Design review of a nanobody against a Pseudomonas acyl carrier protein

The target is an acyl carrier protein from an unclassified Pseudomonas: MADIRDIVVKAIVDAAVPNAGSLRDDVSLTDQGVDSLGVFTVVMNIQDACEIEIPDGDLDRLKTINDFVEYLTGRLA

The starting nanobody, numbered sequentially along its chain, is: QVQLQESGGGLVQPGGSLRLSCAASGSPLSRRLLGWYRQPPGKQREWVATIFGSAFINYADSVKGRFAISRDNAKNTVYLQMNDLKPEDTAVYYCNAYRRGEESWGQGTQVTVSS

All structures and outcomes are computed rather than measured, with each effect drawn from a comparison of predicted interfaces.

1. F56I with N58D likely makes a poorer binder than the template (the best design so far). In CDR2, F56 lies against target T30, S36, V39 and L59, while N58 touches target D35 and hydrogen-bonds to S36. The mutant has no reliable pose, and the two swaps cannot be judged separately here.

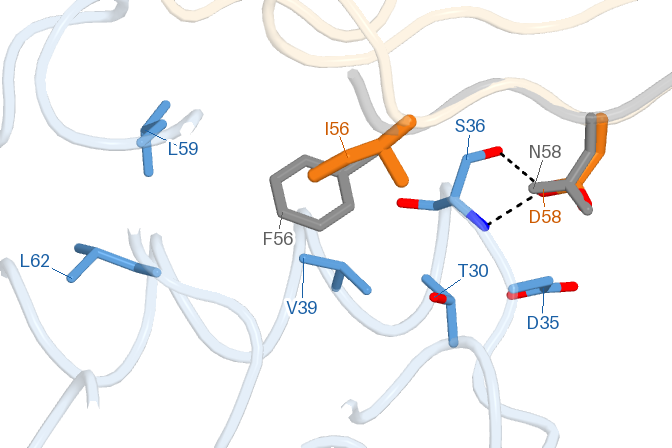
F56I and N58D near target T30, D35, S36 and V39, with old side chains gray, new ones orange and target residues blue. Only one of the repeated predictions is pictured each time, with dashes for its possible hydrogen bonds; the text goes by what most predictions agree on, which may be fewer bonds.

2. F56I alone may render the binder far less potent at binding the target. The pose is again uncertain, but a short, branched isoleucine probably cannot cover the four target residues that the flat ring spans.

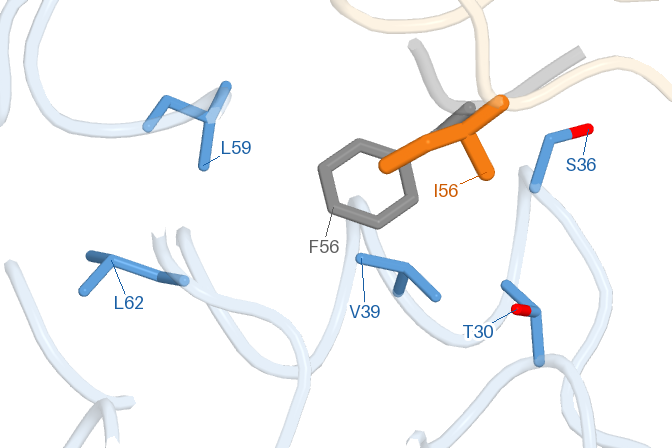
F56I near target T30, S36, V39 and L59.

3. Due to T50Y, F52V and R100H, the interaction is predicted to be badly undermined. In CDR2, T50 only grazes target S36, and F52 covers the hydrophobic target residues V39, F40, V43 and L59. R100 in CDR3 rests on target M44 and forms a salt bridge with D48. Crowding at 50, less coverage at 52 or lost charge at 100 could each contribute, but no dependable pose emerges.

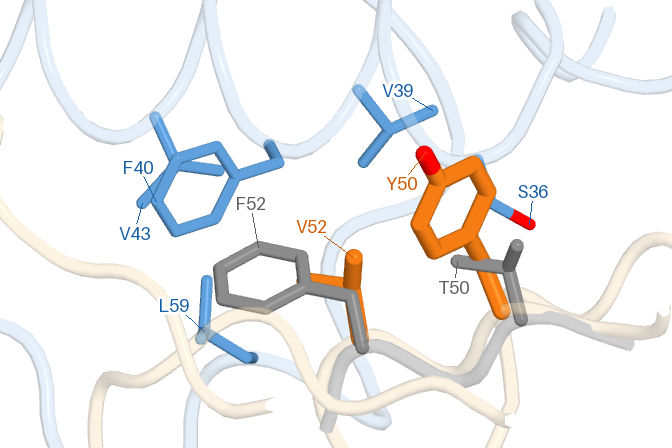
F52V and T50Y near target S36, V39, F40 and V43.

4. In silico, R31P, F52I and F56P should sharply lower affinity. R31 in CDR1 pairs with target E53 and hydrogen-bonds through its backbone to target D56. The mutant, which cannot be placed reliably, loses both CDR2 phenylalanines and gains two prolines that may distort the loops.

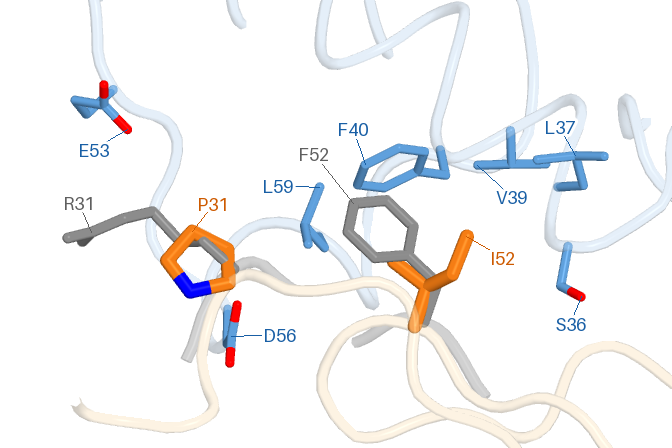
F52I and R31P overlaid on the template's pose, near target V39, F40, E53 and D56.

5. L33Y, F52H and R99D likely give a far poorer binder, with no trustworthy pose. L33 in CDR1 and F52 both contact target F40, so the swaps bring polar groups to a greasy surface. In CDR3, R99D puts an acid where a salt bridge to target E53 stood, which may add repulsion.

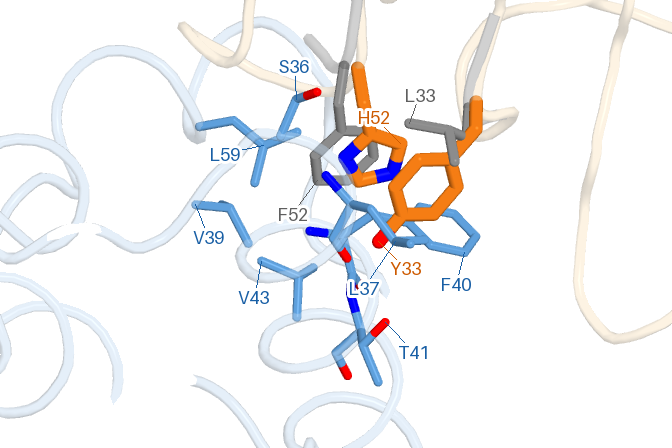
L33Y and F52H overlaid on the template's pose, near target S36, V39 and F40.

6. Y98I may leave the binder about equally potent. Isoleucine keeps this CDR3 position in contact with target F40, suggesting that a ring is optional. Binder L33 gains contact with target S36, while binder F56, N73 and R99 lose their links to target L59, D56 and E53, respectively.

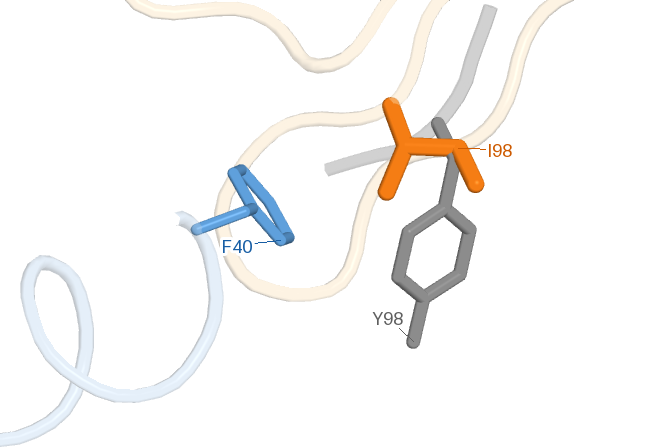
Y98I beside target F40.

7. Due to S30Q and R100K, the modelled interaction is undermined. S30 in CDR1 only brushes target D56. Lysine keeps the charge at 100 but may fit target M44 and D48 less well than arginine, though the uncertain pose leaves the cause open.

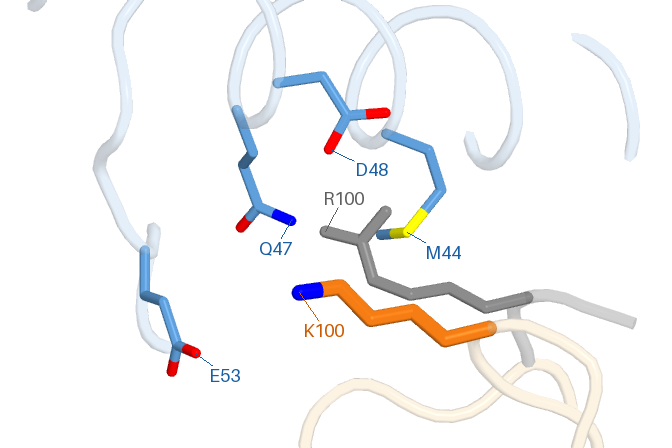
R100K near target M44, Q47, D48 and E53.

8. In silico, S30E should greatly raise affinity, and this mutant becomes the template. Where serine hardly reaches target D56, glutamate lies against it and hydrogen-bonds to its backbone. Those contacts apparently outweigh the cost of bringing two negative charges together.

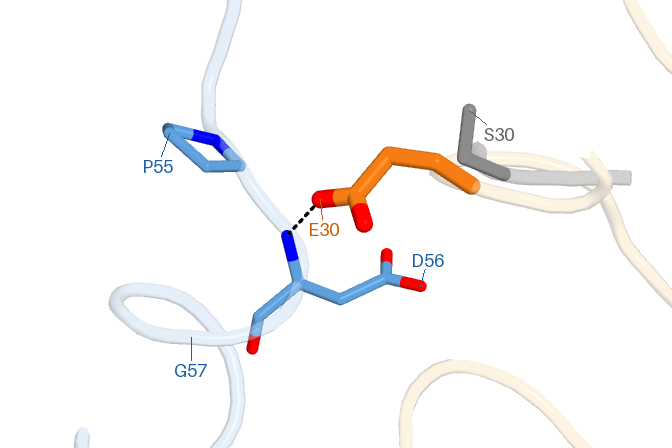
S30E near target P55, D56 and G57.

9. L33H, F52T and F56V likely make a far poorer binder than the new template. The mutant has no reliable pose. Three hydrophobic side chains facing the area around target V39 and F40 become smaller or more polar, probably leaving it poorly covered.

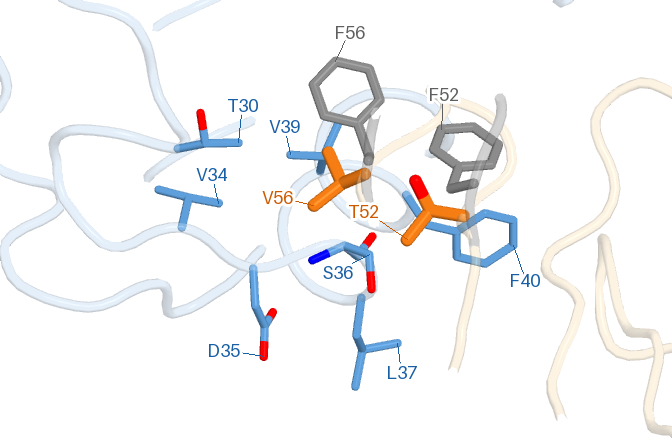
F52T and F56V overlaid on the template's pose, near target T30, S36, V39 and F40.

10. Y98K may leave binding potency about unchanged. Lysine makes only glancing contact with target F40, while binder L33 gains contact with target S36 and binder T50 hydrogen-bonds to it. Close packing at 98 seems dispensable in this template.

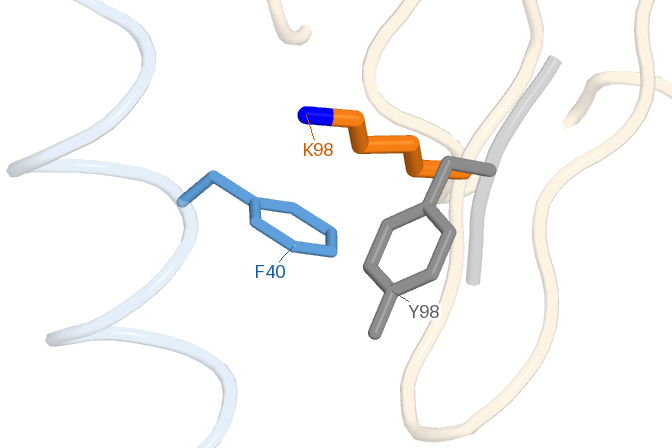
Y98K beside target F40.

11. Due to F52D and F56R, the interaction is expected to be severely undermined. No dependable pose is found. Both rings give way to charged groups, which are costly to strip of water and probably ill suited to target V39 and L59.

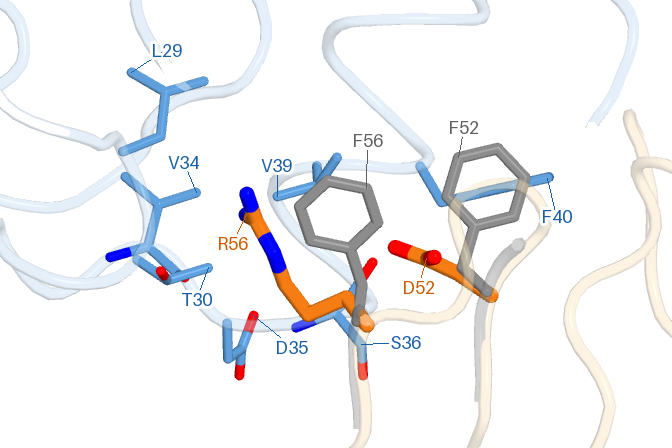
F56R and F52D overlaid on the template's pose, near target T30, S36, V39 and F40.

12. In silico, R31Y with I57R should lower affinity. Y31 keeps the backbone hydrogen bond to target D56 and trades the E53 salt bridge for packing along target E53, I54 and P55. Position 57 in CDR2 only skims target S36 before and after. The contacts do not reveal which swap is responsible.

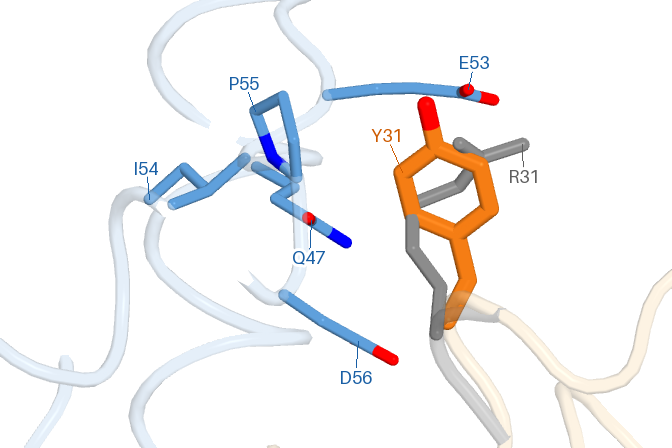
R31Y near target E53, I54, P55 and D56.

13. S54D likely leaves the binder on par with the template. S54 in CDR2 hydrogen-bonds to target D60 through both side chain and backbone, whereas aspartate makes no lasting contact. Framework N73 also loses its bond to target D56. These bonds may count for little, perhaps because water can replace them.

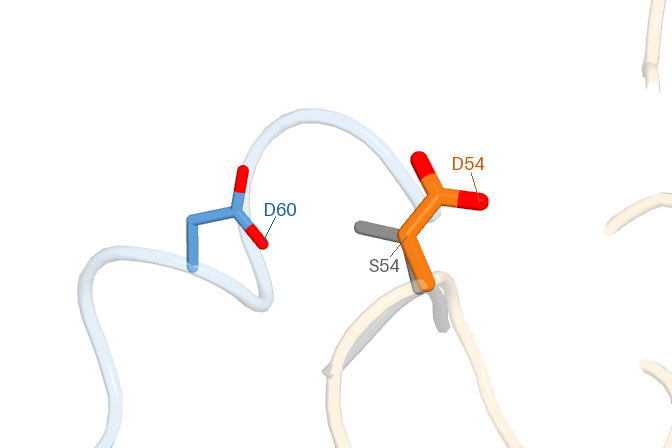
S54D beside target D60.

14. F52V alone may leave the binder about as potent as the template. Valine keeps target F40 and adds S36, but gives up V39, V43 and L59. Binder A55 gains packing and a backbone hydrogen bond with target D60 as S54 loses a bond to it, which may compensate. The loss in mutant 3 therefore cannot simply be assigned to F52V.

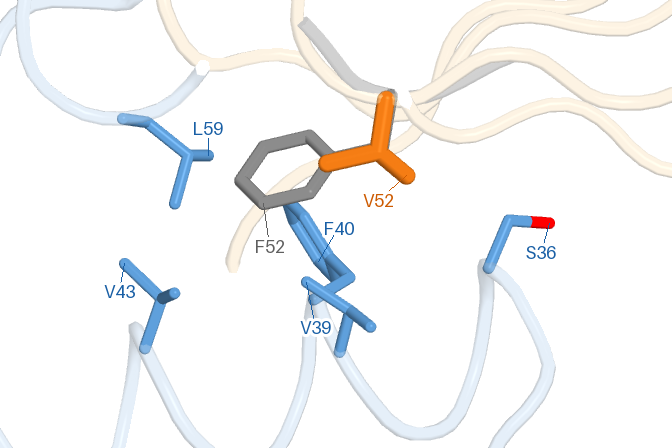
F52V near target S36, V39, F40, V43 and L59.

15. With E30D and N58S, the predicted interaction is essentially undisturbed. D30 repeats the glutamate's contacts with target D56, and S58 keeps both hydrogen bonds to target S36 while letting go of D35. Binder T50 gains a bond to target S36 and N73 loses its bond to target D56. Shorter side chains seem adequate when they preserve the local hydrogen bonds.

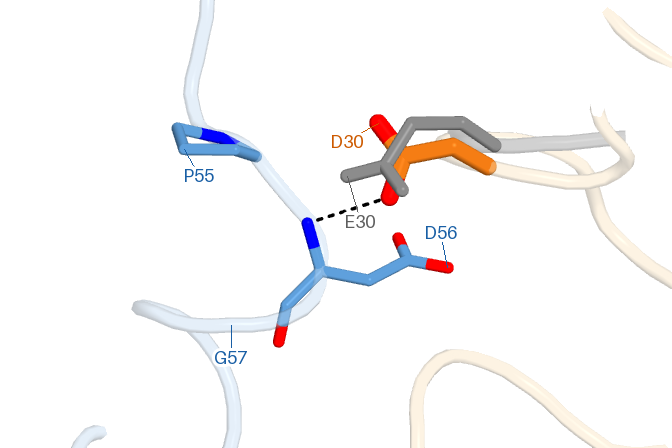
E30D near target P55, D56 and G57.

16. In silico, E30S, R31G and E102V should lower affinity. S30 hydrogen-bonds to target D56 but lacks the glutamate's packing and its bond to the target backbone. G31 keeps its own backbone bond to D56 and loses the salt bridge to target E53. Position 102 in CDR3 has no stable target contact either way. Given mutant 8, reverting position 30 is a plausible cause.

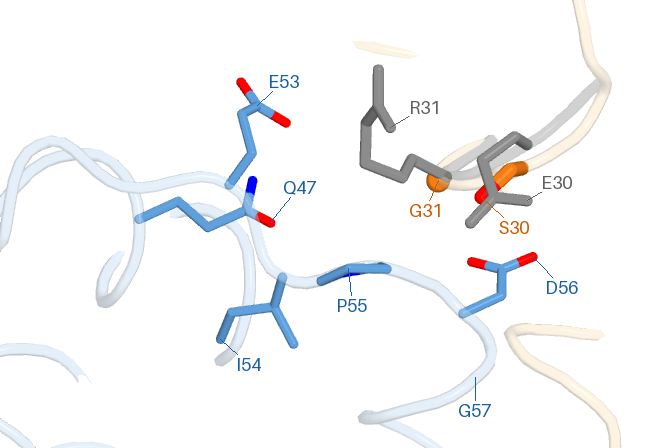
R31G and E30S near target E53, P55 and D56.

17. S54Y with N58D likely makes a better binder, and both swaps pass into the template. Y54 gives up the side-chain hydrogen bond to target D60, keeps the backbone one and lays its ring on target D56. D58 retains the asparagine's contacts with target D35 and S36 despite sharing the charge of D35. Binder R31 also gains packing with target E53. The added packing may explain the gain, but neither swap is tested alone.

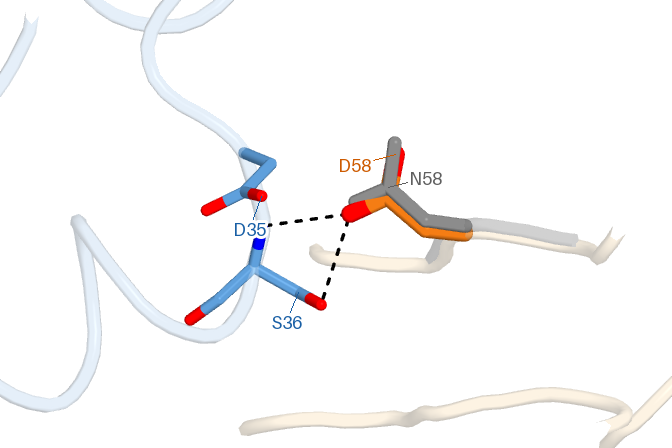
N58D beside target D35 and S36.

18. A55S, F56Y and Y98K may render the binder far less potent than this template. The swaps add hydroxyls at 55, which just reaches target D60, and on the ring at 56, and put a charge beside target F40. Y98K was tolerated in mutant 10, and without a reliable pose the contacts cannot explain the drop.

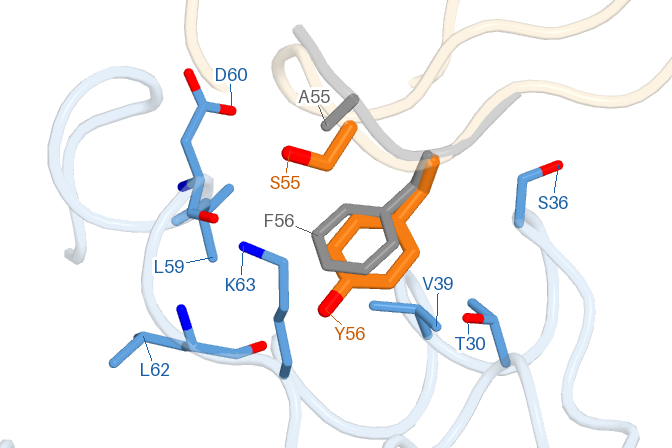
F56Y and A55S overlaid on the template's pose, near target V39, D60, L62 and K63.

19. Due to R31G, A55S and F56Y, the interaction is predicted to be reinforced, and all three swaps are kept. S55 hydrogen-bonds to target D60 and K63. Y56 still covers target T30, S36 and V39, losing L59 but gaining a hydrogen bond to the backbone of L62. G31 gives up target E53 yet holds its backbone bond to target D56, while Y54 loses its backbone bond to target D60. The new polar contacts plausibly outweigh these losses. Mutant 18 shares A55S and F56Y, so the opposite outcomes turn on position 31, position 98 or both.

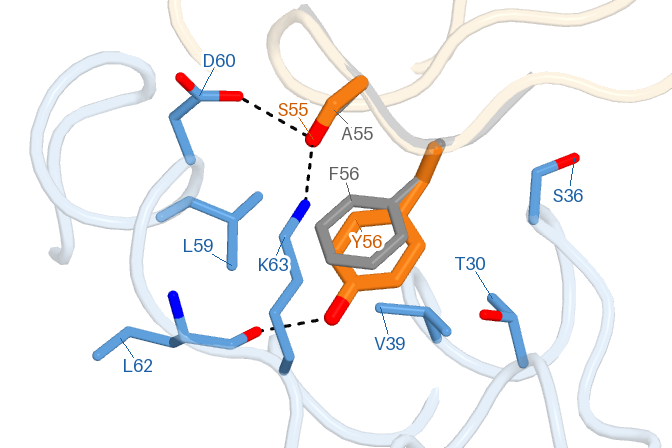
F56Y and A55S near target V39, D60, L62 and K63.

The best design overall is mutant 19, which carries S30E, R31G, S54Y, A55S, F56Y and N58D. It has a confidently modelled interface and is predicted to bind far better than the starting nanobody: QVQLQESGGGLVQPGGSLRLSCAASGSPLEGRLLGWYRQPPGKQREWVATIFGYSYIDYADSVKGRFAISRDNAKNTVYLQMNDLKPEDTAVYYCNAYRRGEESWGQGTQVTVSS

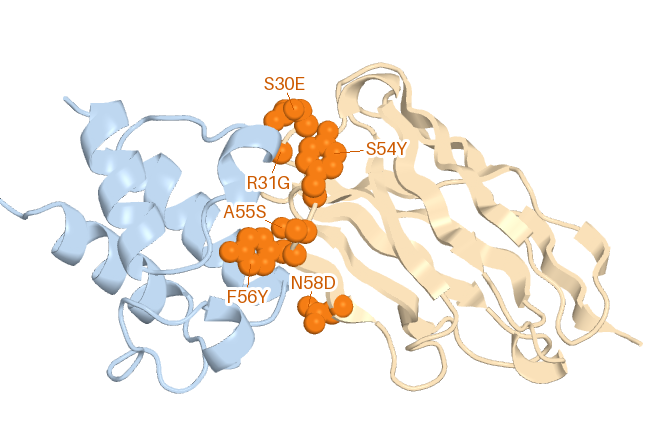
The whole final complex, with the target pale blue, the binder pale orange and side chains that differ from the start as orange spheres.

The predictions favor hydrophobic cover for the helical surface around target V39 and F40, supplied by binder L33, F52 and an aromatic ring at 56. Every mutant without that ring fares worse, whereas single swaps to valine at 52 and to isoleucine or lysine at 98 are tolerated.

Around this core, they favor an acid at binder 30 that reaches the backbone of target D56, the clearest single gain, and a small polar or acidic residue at 58 that hydrogen-bonds to target S36. Tyrosine at 54, serine at 55 and tyrosine at 56 add contacts from target D56 to K63, though their gains appear only in combinations. Position 31 can do without its side chain in the final design. Binder R71, R99 and R100 retain salt bridges to target D56, E53 and D48, respectively, but their individual worth is untested.

The changes to avoid, on these predictions, are removing the ring at 56, making several core residues small or polar together, and assuming that a swap tolerated alone will stay harmless in combination.